The target was a desulfoferrodoxin ferrous iron-binding domain-containing protein from Pseudomonadota: MNRRHFISTATLGTAALALGSQAAQAGEENYQNVVFDAQNPGHWKAVESLHVPDTEVKDGKLHIHTPHPMSEAHYIVSHTVVLKDGKFLDRKTFNWKDKPASVHTLPEGYKGLVRVTSTCNLHDFWVKEINV

The starting design was a 93-residue minibinder: GEEEEEEEEEIKFLKELYLFLFKLEKEIKKYVDDEEALRVLVEIYRNFGRIRILKKDIERFLRILRRHRKLQREYRKLRRYFRRLRRIIRRNQ

Computed backbone of the complex, before any changes:
Amino acid sequence: MNRRHFISTATLGTAALALGSQAAQAGEENYQNVVFDAQNPGHWKAVESLHVPDTEVKDGKLHIHTPHPMSEAHYIVSHTVVLKDGKFLDRKTFNWKDKPASVHTLPEGYKGLVRVTSTCNLHDFWVKEINV
Amino acid sequence: GEEEEEEEEEIKFLKELYLFLFKLEKEIKKYVDDEEALRVLVEIYRNFGRIRILKKDIERFLRILRRHRKLQREYRKLRRYFRRLRRIIRRNQ
């Protein structure tokens, strides 16, 4: 707990410096009401917990599960994984009969940002960011 | 406080209703295969964030389900959800 100032300050400072460019700011604003997350569920607030993907990293593998039912009319369509610097890693596309879960092998020794998307056919795109 | 607790209960209710709709989809497909019922259900899914439109769509859905003798348990349960939804709408006017 004595490292409080590093956690609260360093994380925010790094993001602020990386986002100082106009291009980084424009990217975030361009996705308002197109992409959602736990902090910004918009008009989907009541069902946010069913759309934000759960993630776990274990033994160099990223496990993703969207806790949402699957039906022919209404299902999770895909998961995508993007690493730092926008590097695409992997995508899993689901049939409505599938479980909305996927596993992705991270590059050996990978550290840094991982951005996960989960896409619903009726309720838009959802993002969760983690650091490994 | 009390306002945050009420919002949390409303969110919990709406989530329960959302999940119940998946059960309804399954039961409709299994017992009646009514295309109009499934089409209205899809509209309910689509408008779930728009509570006033949701009320109208669920009223329509109830009229459809009422005609199906094999779905009367589901109809009665949806009617209970609808009464709760109406109270939420009135409270938030």

The site consisted mostly of target loops, spanning His43 to His51, His68 to His74, and Leu122 with His123. From the binder's first helix, Tyr18 and Phe22 lay against a patch of histidines and nonpolar side chains, while Glu7 and Lys29 formed flanking salt bridges with target Lys45 and Glu72. From its second helix, Tyr45 met target His74, Leu122 and His123. All structures and binding outcomes were computed, not measured.

## Trial 1: Y18Q and Y45H

The first mutations were Y18Q and Y45H, and predicted binding worsened. Binder Gln18 still touched target Val47 and Leu50 but lost tyrosine's contacts with His51, His68, His74 and His123. Binder His45 gained a hydrogen bond to target His74 but left Leu122. Both smaller side chains probably covered too little of the patch, and the starting design remained the current lead.

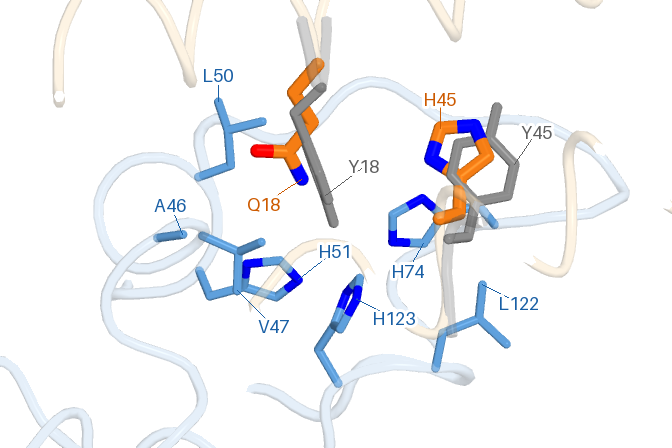
Y18Q and Y45H near target Val47, Leu50, His74 and Leu122, with old side chains gray, new ones orange and target residues blue. In every panel, a dashed line is a polar contact in that particular model; the text goes by what most predictions agree on, which may be fewer bonds.

## Trial 2: I11N, K15A and Y18H

Together, I11N, K15A and Y18H appeared to hurt modelled binding greatly. Binder Asn11 lost target Ala46, and Ala15 gave up lysine's hydrogen bond to target Ser49. Binder His18 reached target Val47, Leu50 and His74 but missed the other histidines, suggesting that a ring alone was insufficient.

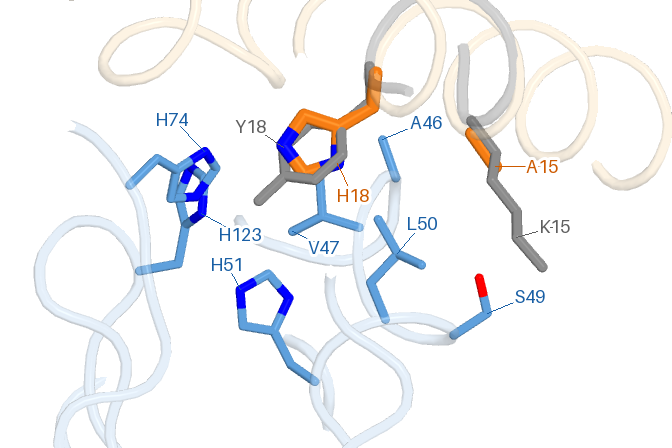
Y18H and K15A beside target Val47, Ser49, Leu50 and His74.

## Trial 3: F22Y and G49L

Against the current lead, F22Y with G49L gave far weaker predicted binding. Binder Phe22 had rested on target His68, Pro69, Ser71 and His74; tyrosine lost the histidines, and the binder shifted. Binder Leu49 gained packing on target His43 and Trp44. Either the added hydroxyl or the bulkier loop could have caused the shift.

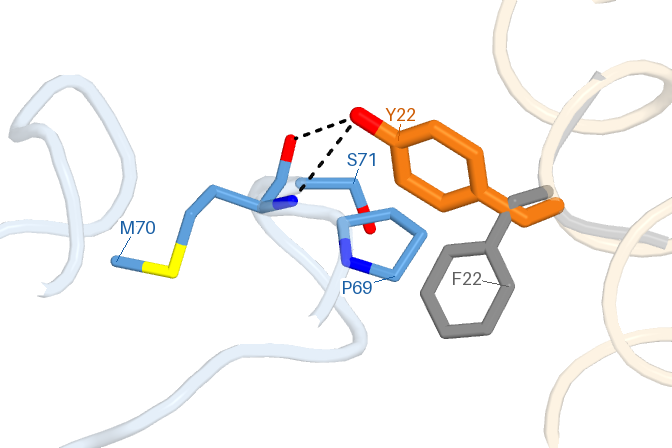
F22Y near target Pro69, Met70 and Ser71, with the old binder overlaid on the new pose.

## Trial 4: E7W, I11W and F22T

Carrying E7W, I11W and F22T, the binder was expected to attach far less firmly. Its Trp7 traded the salt bridge with target Lys45 for contact with Arg3, while its Trp11 kept isoleucine's partners. Binder Thr22 touched only target Pro69, probably being too short to replace a phenyl ring.

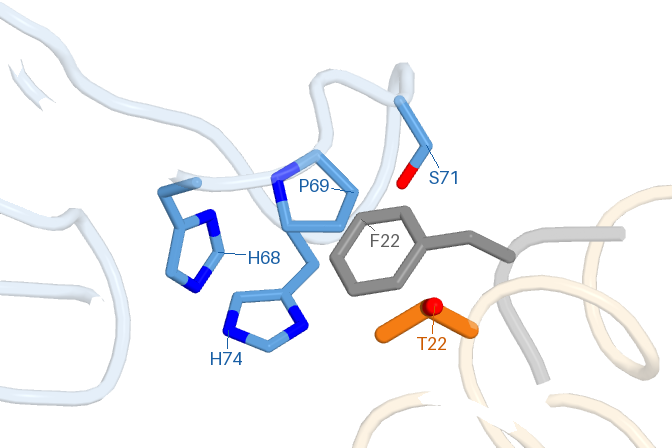
F22T beside target His68, Pro69, Ser71 and His74.

## Trial 5: I11L and F22L

The variant with I11L and F22L was predicted to associate less readily than the current lead. Binder Leu11 preserved packing on target Lys45 and Ala46. Binder Leu22 kept target His68, Pro69 and His74 but lost Ser71, so a branched side chain may have fitted less fully than a flat ring.

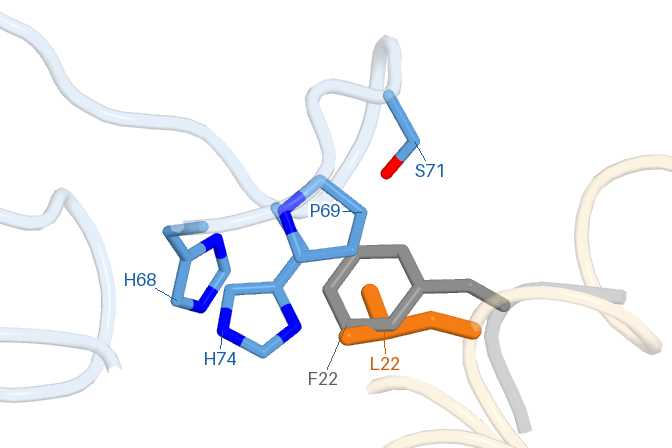
F22L against target His68, Pro69, Ser71 and His74.

## Trial 6: L19V and Y45D

Next came L19V and Y45D, and computed binding worsened sharply. The binder could not be placed reliably, leaving its new contacts unknown. Its Leu19 had covered target Leu50 and Pro69, and its Tyr45 had covered target His74 and Leu122. A small, charged aspartate plausibly suited that leucine poorly.

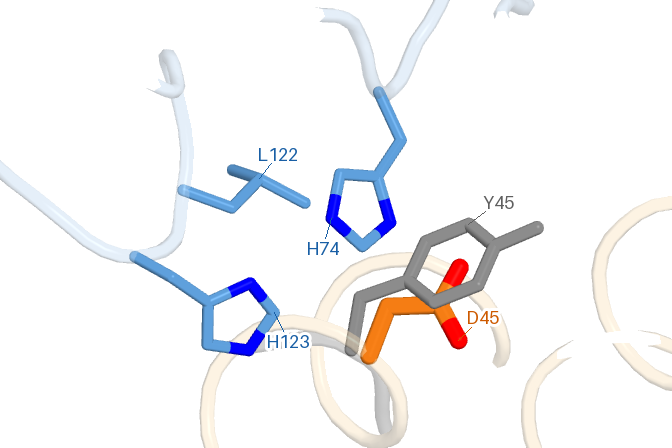
Y45D near target His74, Leu122 and His123.

## Trial 7: Y45W and R46N

The pair Y45W and R46N appeared to help predicted binding. Binder Trp45 retained tyrosine's contacts, including the backbone hydrogen bond to target His123, and added packing on that histidine. Binder Asn46 largely withdrew from target Leu122, which binder Val42 now met. The broader indole ring may have filled the site better, although neither mutation was tested alone. Both were carried forward in the new current lead.

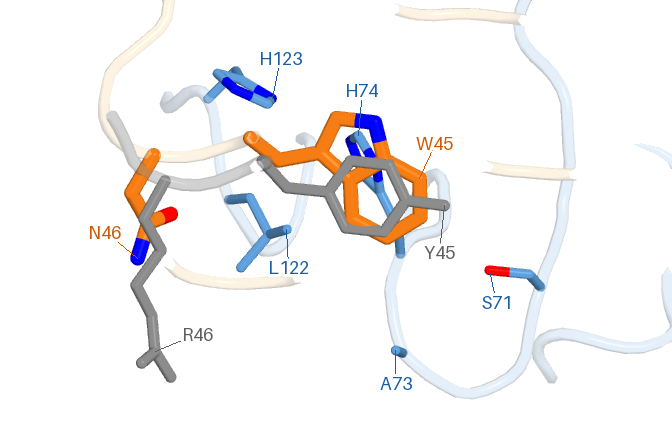
Y45W and R46N beside target His74, Leu122 and His123.

## Trial 8: I11W, Y18V and E25L

Compared with the current lead, I11W, Y18V and E25L gave much weaker computed binding. No dependable arrangement emerged. Valine lacked the reach of binder Tyr18, and leucine could not reproduce the hydrogen bonds from binder Glu25 to target Ser71 and the Ala73 backbone; either loss may have mattered.

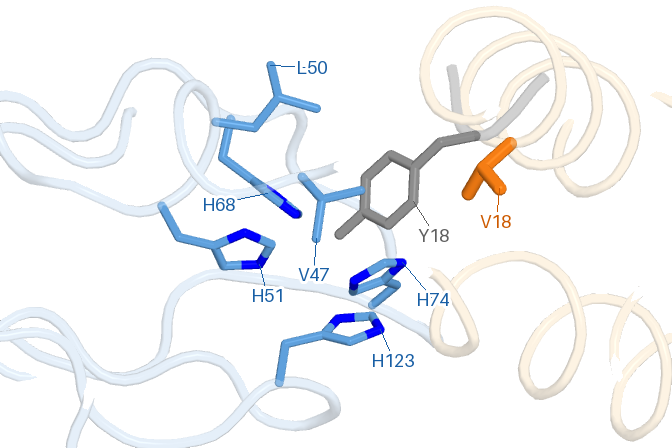
Y18V overlaid on the earlier pose, near target Val47, Leu50, His68 and His74.

## Trial 9: Y18D and F48I

With Y18D and F48I, the binder was predicted to hold much less firmly, and its position became uncertain. Binder Phe48 had only brushed target Trp44 and Val47 in the current lead. The likelier cause was therefore the short, charged aspartate replacing the extensively packed binder Tyr18.

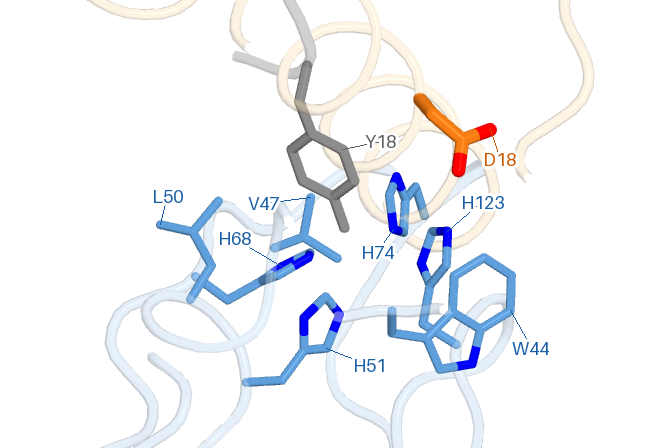
Y18D overlaid on the earlier pose, near target Val47, Leu50, His68 and His74.

## Trial 10: E7I and F22Y

The E7I and F22Y variant was expected to associate far less readily, and it yielded no trustworthy complex. Isoleucine removed the charge that had paired with target Lys45. Tyrosine at binder position 22 again accompanied a large loss, suggesting that its hydroxyl was hard to accommodate.

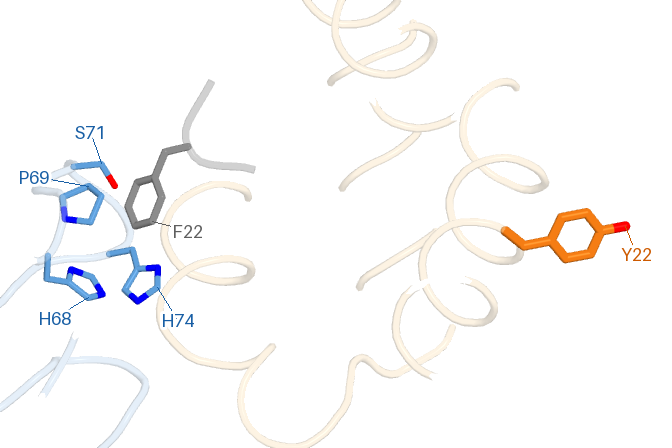
F22Y overlaid on the earlier pose, beside target His68, Pro69, Ser71 and His74.

## Trial 11: E7N and K15R

This trial examined E7N and K15R, and predicted binding held about level. Binder Asn7 lost the salt bridge to target Lys45, and binder Arg15 packed on target Leu50 instead of hydrogen bonding to Ser49. These peripheral polar contacts thus seemed replaceable. The mutations were not kept.

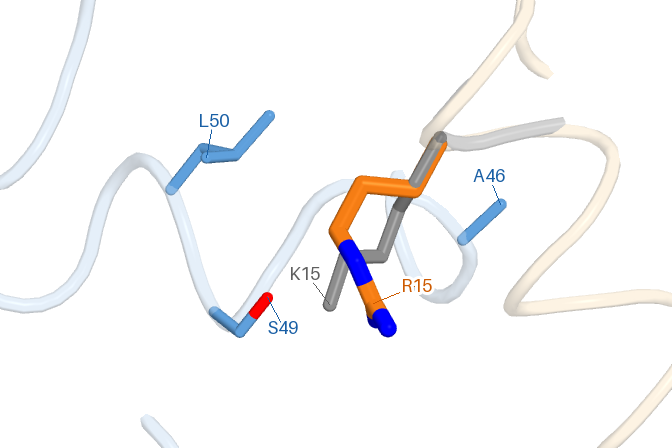
K15R beside target Ala46, Ser49 and Leu50.

## Trial 12: L19F and F48L

Combining L19F and F48L seemed to damage modelled binding severely. Binder Phe19 kept target Pro69 but lost Leu50, and binder Leu48 found no stable partner. The binder moved, and its Phe22 left target His68. Extra bulk at position 19 may have disturbed the seating of the helix.

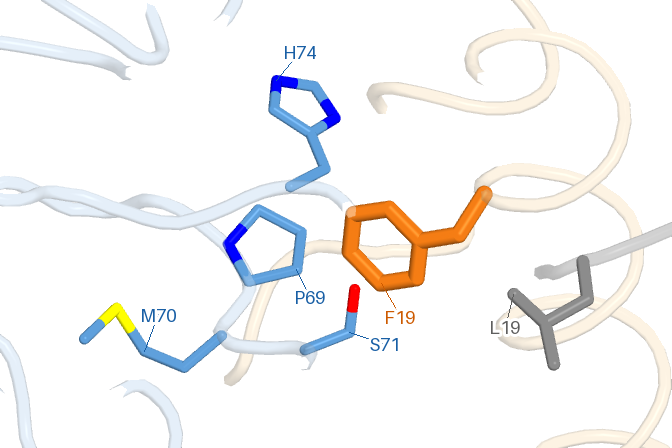
L19F near target Pro69, Met70, Ser71 and His74, with the old binder overlaid on the new pose.

## Trial 13: Y18M and F48D

Set against the current lead, Y18M with F48D was roughly equivalent in predicted binding. Binder Met18 lost tyrosine's hydrogen bonds but still packed on target Val47, Leu50, His68 and His74. Binder Asp48 gained contact with target His43 and Trp44. Packing at position 18 may therefore have mattered more than hydrogen bonding, unless Asp48 compensated. Neither mutation was retained.

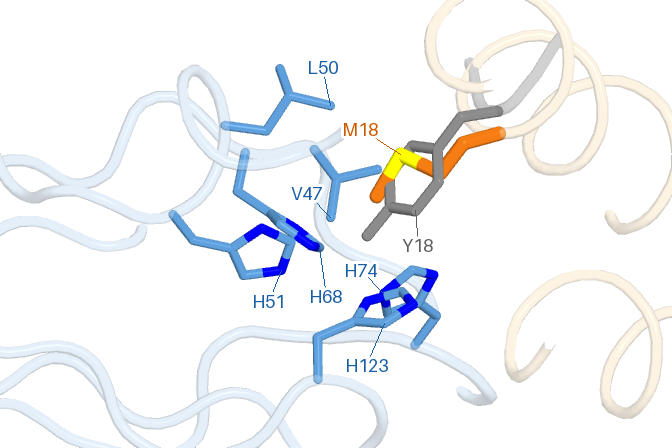
Y18M among target Val47, Leu50, His68 and His74.

## Trial 14: E7R, K15I and W45F

Bearing E7R, K15I and W45F, the binder was expected to attach far less firmly. Its Arg7 put a positive charge near target Lys45, and its Ile15 lost the hydrogen bond to target Ser49. Binder Phe45 kept tryptophan's contacts, but binder Tyr18 lost its bond to target His51, and binder Leu19 left target Leu50. Charge repulsion plausibly contributed.

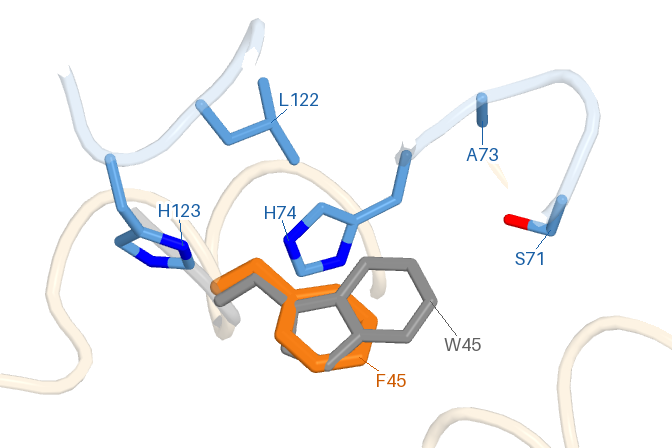
W45F beside target His74, Leu122 and His123.

## Trial 15: F22L, E25D and F48E

The variant combining F22L, E25D and F48E was predicted to associate much less readily. Its placement was too uncertain for contacts to explain the result. Binder position 22 had lost its ring, and the shorter Asp25 may have struggled to reach target Ser71 and Ala73.

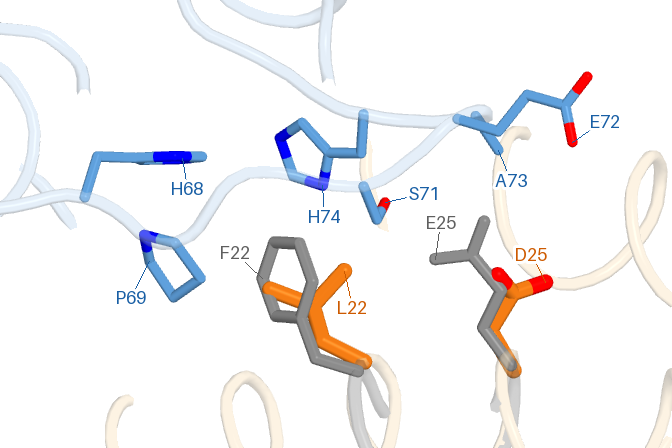
F22L and E25D overlaid on the earlier pose, near target His68, Ser71, Ala73 and His74.

## Trial 16: E7S and F22R

The mutations here were E7S and F22R, and computed binding fell steeply, with no reliable bound structure. Removing the charge of binder Glu7 had been tolerated in trial 11. Suspicion therefore fell on binder Arg22, a flexible cation replacing a nonpolar ring.

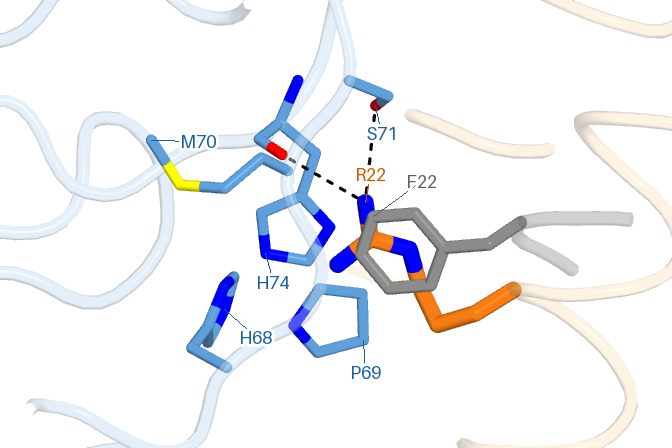
F22R near target His68, Pro69, Ser71 and His74.

## Trial 17: I11N, F48I and R50E

Together, I11N, F48I and R50E appeared to help modelled binding. Binder Asn11 kept target Ala46 but left Lys45. Binder Ile48 settled against target Trp44, which phenylalanine had only grazed, while binder position 50 made no lasting contact before or after. Better loop packing or altered charge might have helped, but the contacts did not single out a cause. All three mutations entered the current lead.

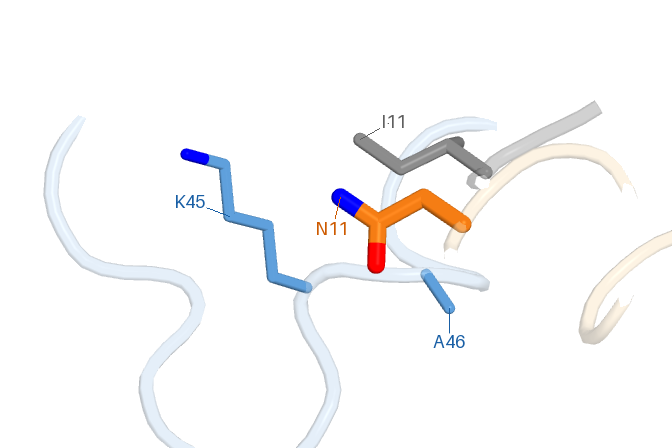
I11N beside target Lys45 and Ala46.

## Trial 18: Y18V and F22S

Relative to the current lead, Y18V with F22S gave far weaker predicted binding. Binder Val18 retained only target Val47 and Leu50, and binder Ser22 only target Pro69. Binder Glu25 and Trp45 gained packing on target Ala73, and the tryptophan bonded to target His74, but these gains apparently could not offset the lost histidine contacts.

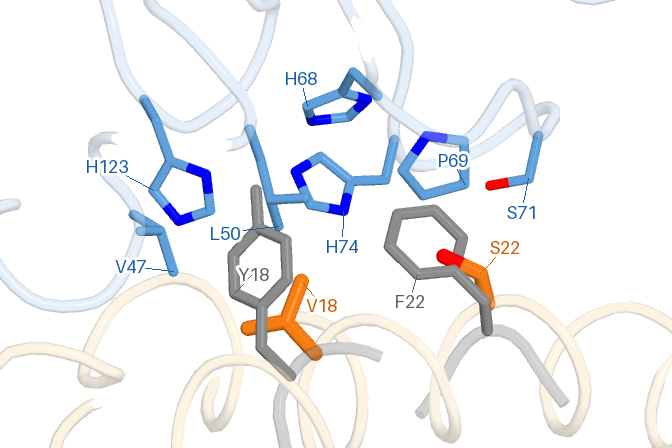
Y18V and F22S near target Val47, Leu50, His68, Pro69 and His74.

## Trial 19: Y18H, F22Y and E25Y

Carrying Y18H, F22Y and E25Y, the binder was expected to hold far less firmly, and no convincing pose was found. All three new side chains were aromatic, suggesting that particular shapes and polar groups mattered more than rings as such.

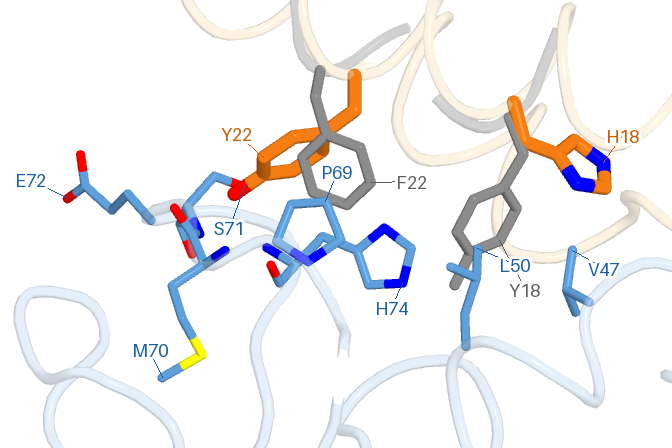
Y18H and F22Y overlaid on the earlier pose, near target Val47, Leu50, Pro69 and His74.

## The final design

The best design came from trial 17 and carried I11N, Y45W, R46N, F48I and R50E: GEEEEEEEEENKFLKELYLFLFKLEKEIKKYVDDEEALRVLVEIWNNIGEIRILKKDIERFLRILRRHRKLQREYRKLRRYFRRLRRIIRRNQ

It was predicted to bind far better than the starting design, and its interface was modelled with confidence.

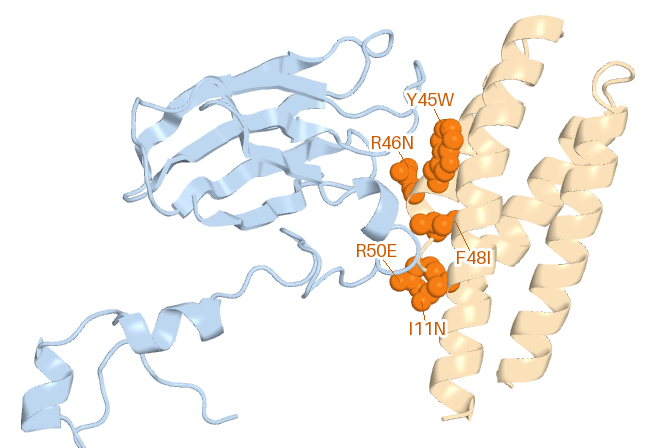
The final complex, with the target pale blue, the binder pale orange and the side chains changed from the start as orange spheres.

The predictions favored an interface built on binder positions 18, 22 and 45, all packed around target His74. Because every trial combined mutations, the preferences at individual positions remained inferences. Position 18 suited a long side chain reaching from target Val47 and Leu50 to His68 and His74: tyrosine did so, and methionine was tolerated alongside F48D. Position 22 favored phenylalanine, as every variant replacing it fared worse. Position 45 favored a large aromatic, with tryptophan beside binder Asn46 doing best.

Around this core, the predictions favored keeping binder Leu19 against target Leu50 and Pro69, and binder Glu25 within hydrogen bonding reach of target Ser71 and Ala73. Binder positions 7, 11, 15 and 48 allowed more variety. The changes to avoid were short side chains at 18, any substitution at 22 (even tyrosine), small polar residues at 45 and, probably, a positive charge facing target Lys45.